# Nanobody variants against a bacterial phosphoribosylpyrophosphate synthetase

Target, bacterial phosphoribosylpyrophosphate synthetase: MSIHAYRTVAEAVRALEQRGFTANFELIGKTFRAVESGKTFAPGDLTIVEHHRFEGASDPEELAVVYAIQAKDGTRGTLVDAYGVYANPDLSAFLKDVSIQEDRAA

Starting nanobody, numbered sequentially along its chain: QVQLVESGGGLVQSGDSLRLSCTASGRISRFLYMGWYRQAPGKRRELVADITKSDNTDYADSVKGRFTISRDNTKDTVYLQMNSLKPEDTAVYYCNAASLKYSRKYWGKGTQVTVSS

Backbone model:
Amino acid sequence: MSIHAYRTVAEAVRALEQRGFTANFELIGKTFRAVESGKTFAPGDLTIVEHHRFEGASDPEELAVVYAIQAKDGTRGTLVDAYGVYANPDLSAFLKDVSIQEDRAA
Amino acid sequence: QVQLVESGGGLVQSGDSLRLSCTASGRISRFLYMGWYRQAPGKRRELVADITKSDNTDYADSVKGRFTISRDNTKDTVYLQMNSLKPEDTAVYYCNAASLKYSRKYWGKGTQVTVSS
């Protein structure tokens, strides 16, 4: 796994978009979708390619993780998720069933 | 459910200034960041400037010294002051934000800026 030391969530999202993760993923209710296309996805359609966690270096109330996600249909995008006081339990439940790419194995 | 509405675009001449505004339907003090991207015809969307919750700013090299991002939390508005405009600044300018609540990123519909030579 390459570790990129981003200072902020915005920096991480921007870097991932430049690498081709340009779709904007979100969960509305229990529906996970790419905003631009309106296409919806089940957890089995998705793979988390990498993630970046933010704590300590930013505002303590900004506990976040940025995911790079690839869908089976070729859609690649980003998702910003909160942990701590703003955690979204529906999104956490959804992501439990999403495959995590085995990182470069070493 | 946050909506972002851009305004202030238009047709101007090279060397002119414009100020773009982006007003949110929610409290911007709670956003992780807000910023501006632009997209010219036939090009990929690119960062112009962003500002974090802690007031850290970042700018594309092509606009440093000419553009300034700022925000007014009492009006839930972020601004992009664009000075010394050039024809290559012609693009649709999009407001962008990320919110911790609901773990969402938002985009406005864009405002056209056209700079004639």

All structures and changes in binding described here were predicted, not measured.

## Contacts across the three CDRs

The first variant combined Y33->H, D58->S and K105->P. In the starting nanobody, Y33 (CDR1) lay against target V9 and A10, and D58 (CDR2) formed a salt bridge with target R14. K105 (CDR3) touched target V13, N24 and V80 and hydrogen-bonded to N24 and T78. Predicted binding went down, and the starting design remained the current lead. The variant could not be placed reliably. Proline cannot donate lysine's hydrogen bonds, but any of the mutations could have been responsible.

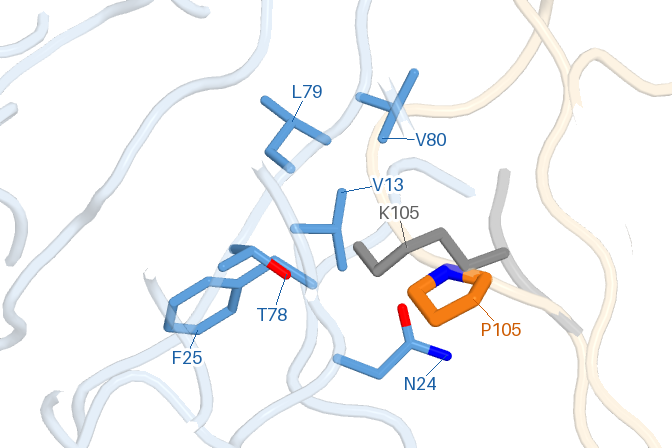
K105->P, laid onto the earlier design's pose near target V13, N24, T78 and V80, with the old side chain gray, the new one orange and target residues blue. In every panel, a dashed line is a polar contact in that particular model; a bond that most other predictions lack is treated as absent in the text.

L32->H changed a CDR1 leucine that rested on target V9 and E62. Per the model, it probably impaired recognition of the target. No dependable pose emerged; a polar ring may suit the valine surface less well than leucine does.

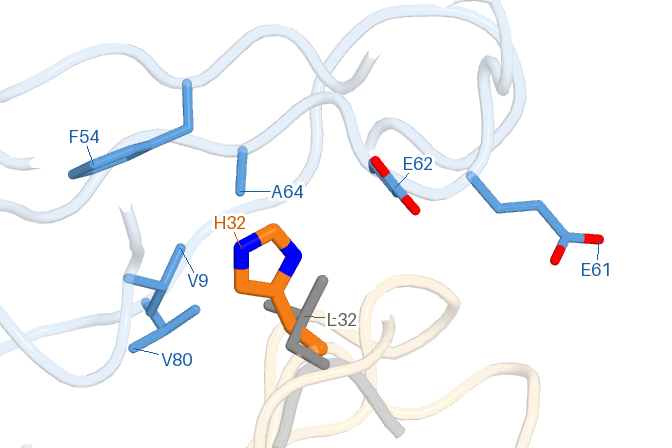
L32->H near target V9 and E62.

K53->S, Y102->S and R104->W were tried together. K53 (CDR2) formed salt bridges with target D59 and E61. In CDR3, Y102 had no steady contact, while R104 lay against target E26 and I28. The variant was predicted to bind less tightly than the current lead, and its placement was uncertain. Losing positive charges that faced acidic residues was a plausible cause, though the mutations could not be separated.

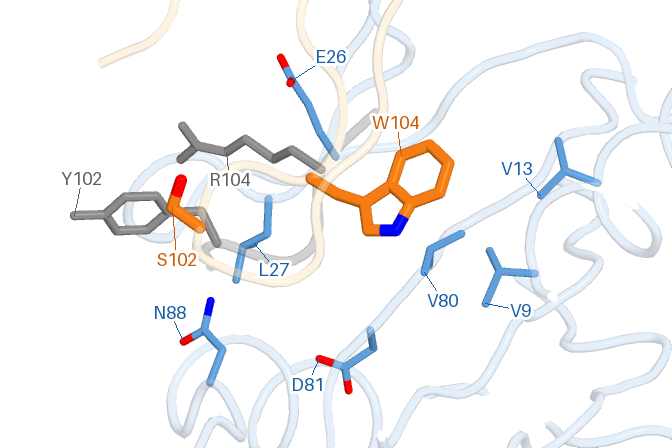
R104->W and Y102->S, with target residues including E26, V80, D81 and N88.

K53->Q changed only the lysine paired with target D59 and E61. The predicted direction of binding was downward, with no reliable pose. Glutamine is long and polar but neutral, which suggested that this acidic loop of the target favors a positive charge.

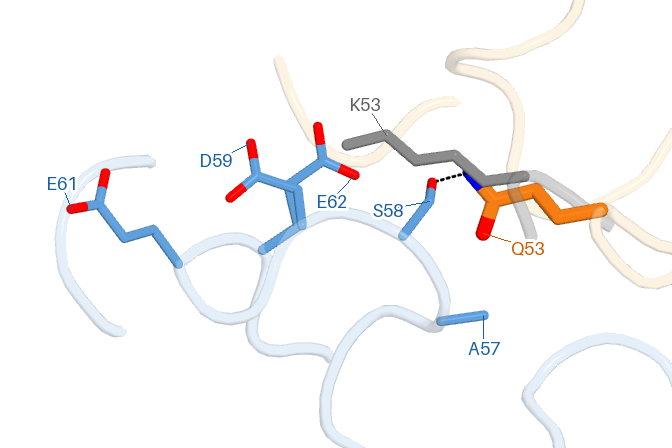
K53->Q beside target D59 and E61.

K105->L replaced the lysine that touched target V13 and V80 and hydrogen-bonded to N24 and T78. The model indicated that this probably weakened recognition, and it found no convincing pose. Leucine offers hydrocarbon for the valines but lacks the amino group, so nonpolar contact alone seemed insufficient here.

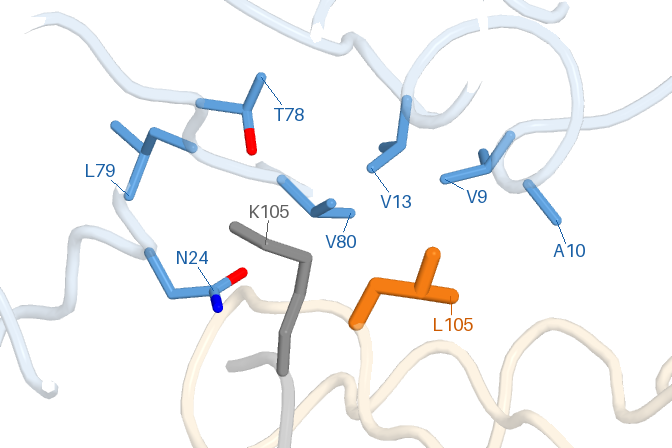
K105->L among target V13, N24, T78 and V80.

The next variant carried Y33->V, D50->R and R104->I. Y33 had covered target V9 and A10, D50 (CDR2) had formed a salt bridge with target R14, and R104 had touched target E26 and I28. The modelled complex was less tight than that of the current lead, and its geometry was unresolved. An arginine at 50 could repel target R14, although the other mutations may also have contributed.

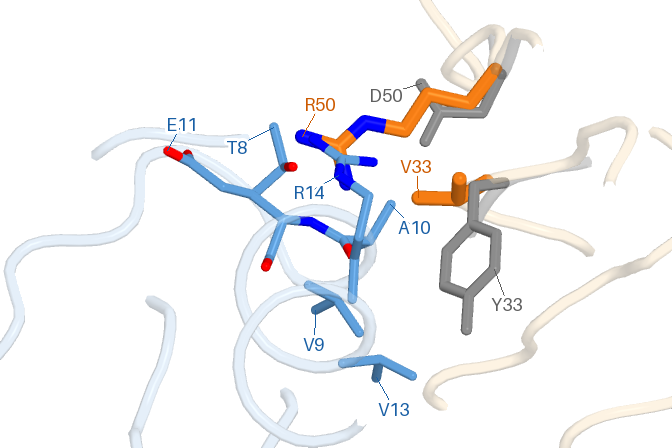
D50->R and Y33->V, laid onto the earlier design's pose near target V9, A10 and R14.

## CDR3 and the target's acidic loop

S103->N altered a CDR3 serine that only grazed target L79, V80, D81, A82, N88 and L91. Predicted binding moved upward, and this variant became the current lead. N103 hydrogen-bonded to target N88 and rested against L91. The longer side chain, with an amide that both donates and accepts hydrogen bonds, probably bridged a gap that serine had left.

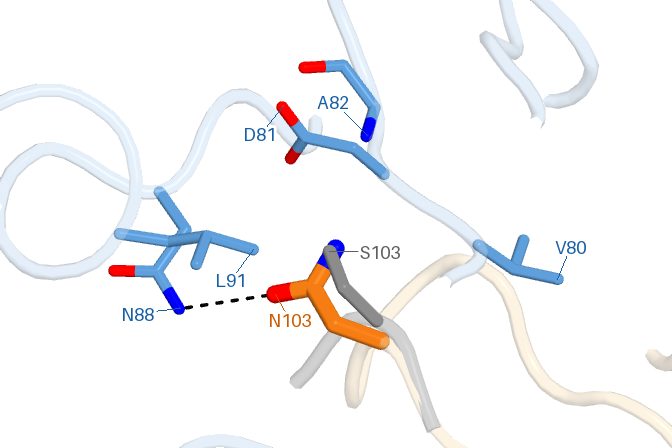
S103->N near target V80, N88 and L91.

K105->R exchanged one basic residue for another at the site formed by target V13, N24, T78 and V80. Per the model, recognition was probably severely impaired, and no trustworthy pose remained. Since both leucine and arginine fared poorly, the site appeared to need lysine's slender shape as well as its charged tip.

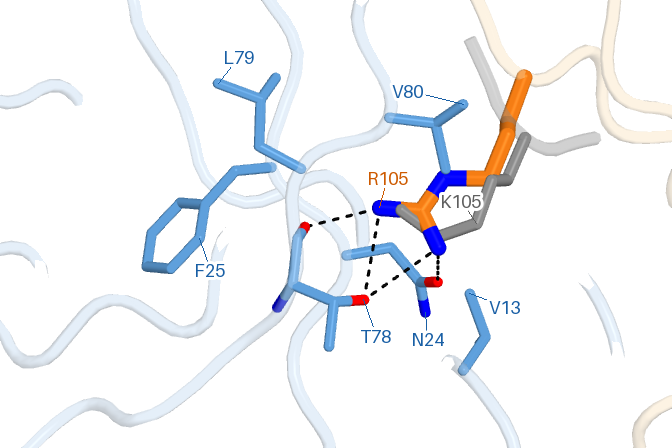
K105->R among target V13, N24, T78 and V80.

L100->Y replaced a CDR3 leucine nestled against target E62, A64, A82 and Y86. The variant was expected to bind far less tightly than the current lead. It could not be positioned with confidence, perhaps because the rigid ring was too large for the space that leucine filled.

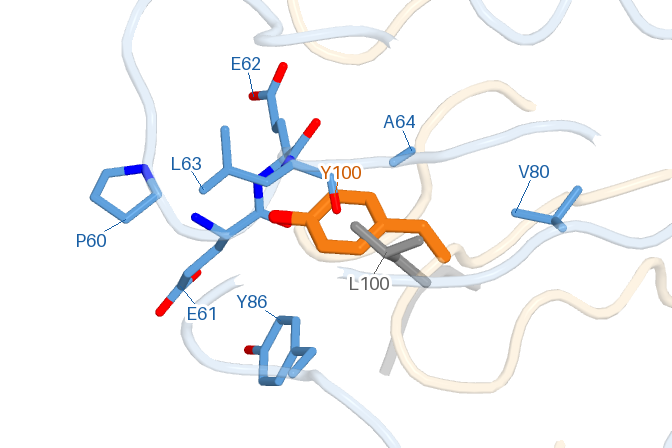
L100->Y, laid onto the earlier design's pose near target E62, A64 and Y86.

K53->N removed the lysine that paired with target D59 and E61 and, in the current lead, also touched E62. Computed binding fell sharply, with no settled pose. Like glutamine, asparagine is neutral, and it is shorter still, again pointing to a need for a long cationic side chain.

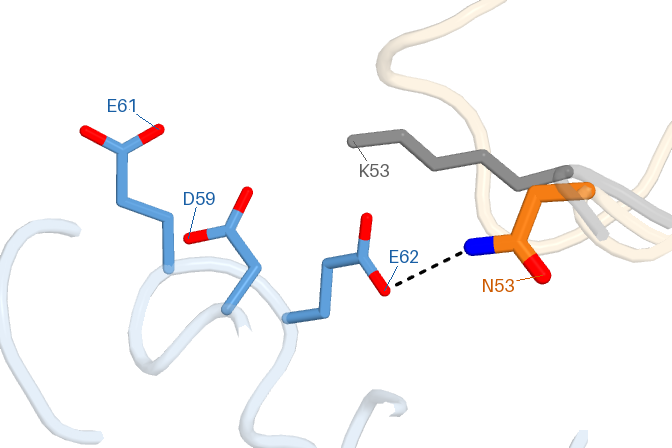
K53->N facing target D59, E61 and E62.

## The target's helix, strands and loops

D58->Y, A98->F and R104->K came together. D58 had a salt bridge with target R14, A98 (CDR3) had no steady contact, and R104 touched target E26 and I28, forming a salt bridge with E26. Per the model, the combination probably enhanced recognition, and all three mutations entered the current lead. Y58 lay against target R14, F98 reached target V80, and K104 kept the E26 salt bridge.

Elsewhere, binder S54 gained hydrogen bonds to target D59 and the S58 backbone, while binder R30 lost one to target Y86. K53 traded its salt bridge with D59 for simple contact and left E62. Aromatic rings sit well against both arginine and valine, so the added surface may have helped, but no single mutation could be credited.

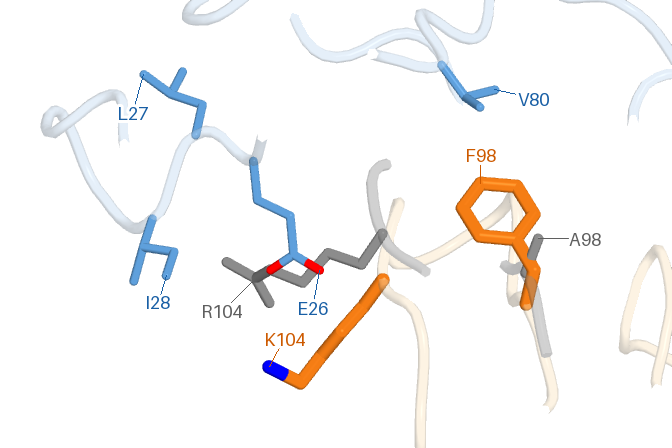
R104->K and A98->F, with target E26, I28 and V80.

Y33->M, F98->M and K101->L followed. Y33 touched target A10, F98 touched target V80, and K101 (CDR3) lay along target Y86. The predicted complex was much weaker than that of the current lead and had no reliable arrangement. Swapping rigid rings for flexible methionines may have loosened the fit, though losing K101 could also have mattered.

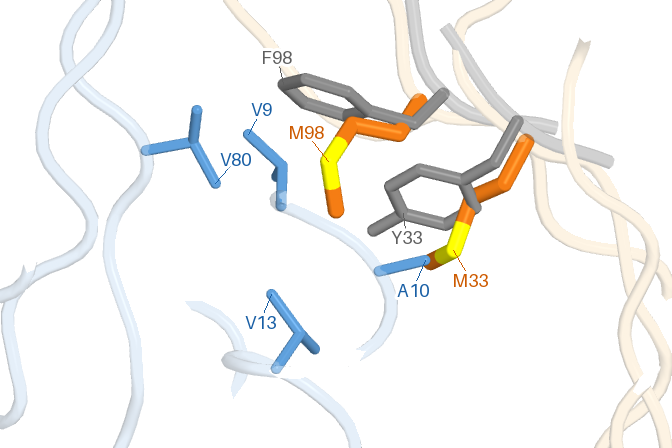
Y33->M and F98->M near target V9, A10, V13 and V80.

K53->R changed a lysine that now touched target D59 but formed a salt bridge only with E61. Predicted binding rose, and the mutation was carried into the current lead. R53 formed salt bridges with both D59 and E61 and lay against E61, although binder S54 lost its hydrogen bonds to target S58 and D59. The broad guanidinium group probably spanned the carboxylates better, consistent with the poorer predictions for neutral residues here.

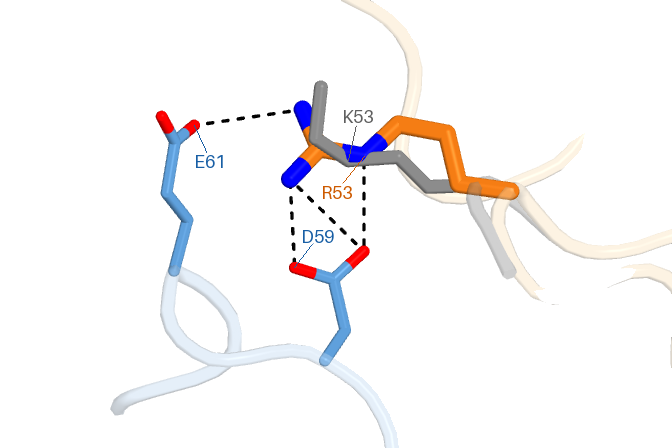
K53->R beside target D59 and E61.

K104->R restored the original residue where lysine, in the current lead, only brushed target E26. Per the model, recognition was probably left about the same, so K104 stayed. R104 formed a salt bridge with E26 without a clear benefit, suggesting that either basic residue could serve.

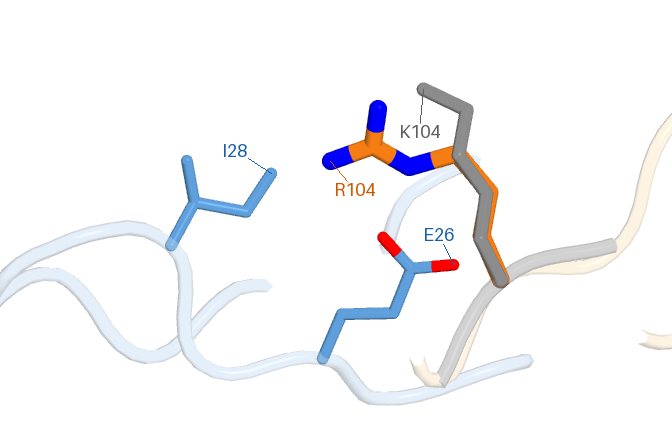
K104->R near target E26 and I28.

## CDR1 and the surface around target Y86

Y33->W enlarged the ring that rested on target A10. The variant was predicted to bind less tightly than the current lead. W33 touched target V9, A10 and V13, so the contacts did not explain the decline. The bulkier ring may have fitted awkwardly against this helix.

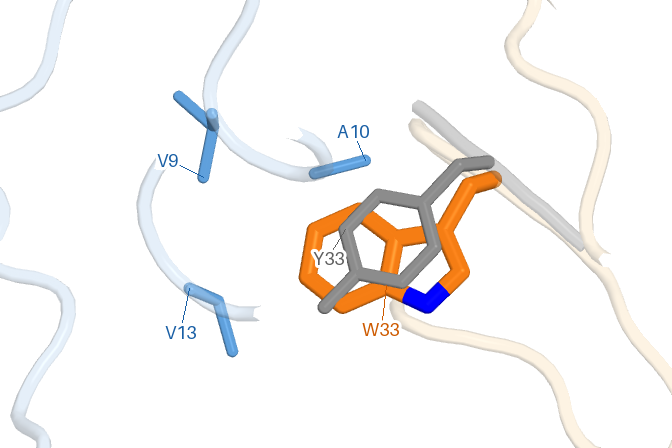
Y33->W against target V9, A10 and V13.

K101->R replaced the lysine lying along target Y86. Computed binding showed essentially no change, and the current lead kept K101. R101 also lay on Y86, suggesting that either long side chain could cover the ring.

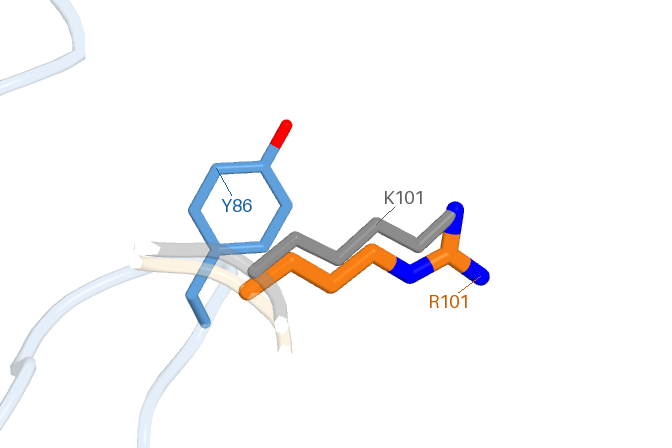
K101->R beside target Y86.

Y58->S, L100->I and K101->E were combined. Y58 touched target R14 and hydrogen-bonded to Q18, L100 touched target A82 and Y86, and K101 also touched Y86. The model suggested that recognition was probably impaired. S58 contacted and hydrogen-bonded to R14 but missed Q18, I100 kept only A82, and E101 stayed on Y86.

Binder R30, Y33 and Y37 gained contacts with target Y86, V9 and E17, respectively. However, N103 lost a hydrogen bond to the target V80 backbone, and K105 no longer rested against target N24. A looser CDR3 fit was one possible explanation, with the responsible mutation unknown.

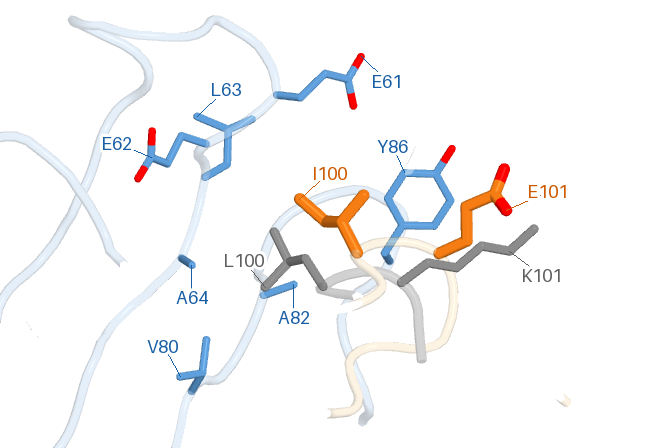
L100->I and K101->E near target A64, A82 and Y86.

Another variant combined R30->A, Y33->F and S54->D. R30 (CDR1) had no steady contact, Y33 touched target A10, and S54 (CDR2) skimmed target S58. Its modelled binding was weaker than that of the current lead. A30 made no steady contact, F33 touched V9 and A10, and D54 still only skimmed S58, while binder T52 lost contact with target T8. Added negative charge near the acidic loop or the missing tyrosine hydroxyl might have mattered, but neither was isolated.

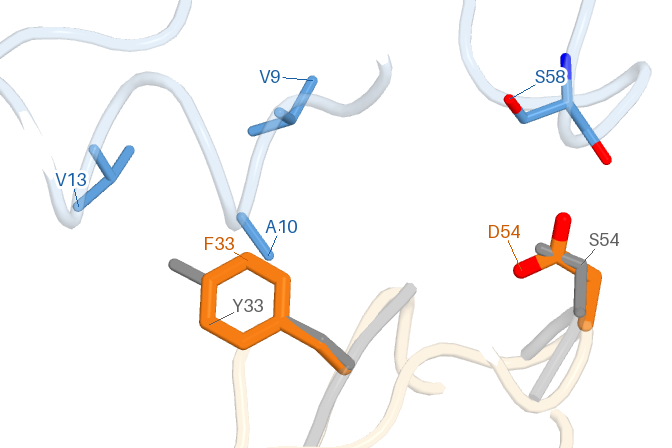
Y33->F and S54->D, with target V9, A10, V13 and S58.

Y33->E put a carboxylate in place of the ring on target A10. Predicted binding dropped steeply, and no credible pose was found. Burying a charge against this nonpolar patch was probably costly. Taken with the tryptophan result, this suggested a preference for an uncharged side chain of about tyrosine's size.

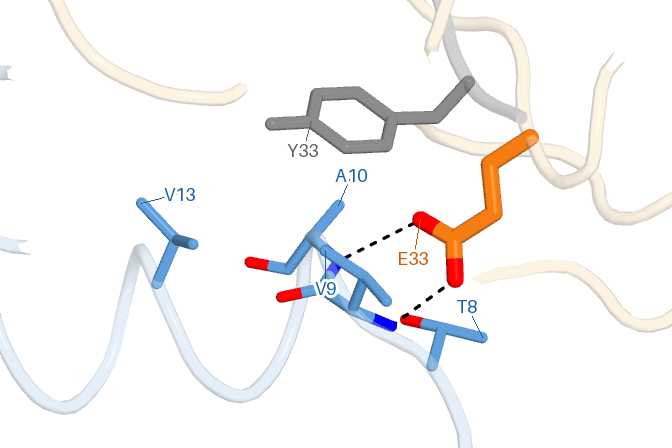
Y33->E near target T8, V9, A10 and V13.

## The interface as a whole

The best design overall carried K53->R, D58->Y, A98->F, S103->N and R104->K. It was predicted to bind far better than the starting nanobody, with moderate confidence in the modelled interface.

Final nanobody: QVQLVESGGGLVQSGDSLRLSCTASGRISRFLYMGWYRQAPGKRRELVADITRSDNTYYADSVKGRFTISRDNTKDTVYLQMNSLKPEDTAVYYCNAFSLKYNKKYWGKGTQVTVSS

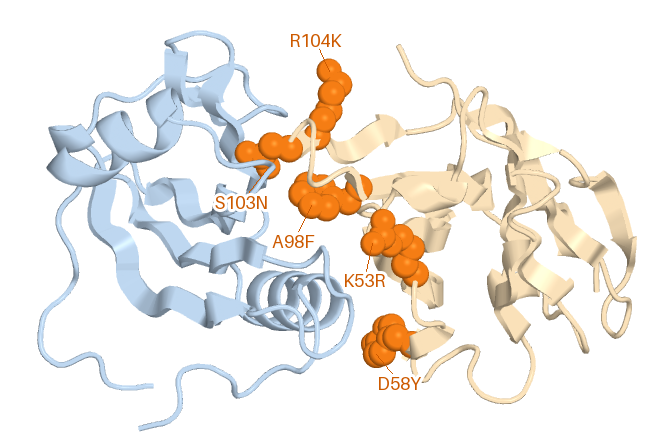
The whole final complex, with the target pale blue, the binder pale orange and side chains that differ from the start as orange spheres.

The predictions favored a long positive side chain at binder position 53, preferably arginine, facing target D59 and E61. They favored lysine specifically at 105, which in the final model formed a salt bridge with target E17 and a hydrogen bond with N24. Asparagine was preferred to serine at 103, where it ended up hydrogen-bonded to the target V80 backbone. Positions 101 and 104 accepted lysine or arginine.

Nonpolar contacts appeared to depend on fit: binder L32 on target V9 and E62, Y33 on A10, and L100 on A82 and Y86. Binder Y58 on target R14 and Q18, and F98 on V80, were favored only as part of a combination. Binder D50 paired with target R14, framework L47 lay against that arginine, and framework Y37 hydrogen-bonded to target E17.

The predictions argued against neutral amides at binder position 53, leucine or arginine at 105, histidine at 32, glutamate or tryptophan at 33, and tyrosine at 100.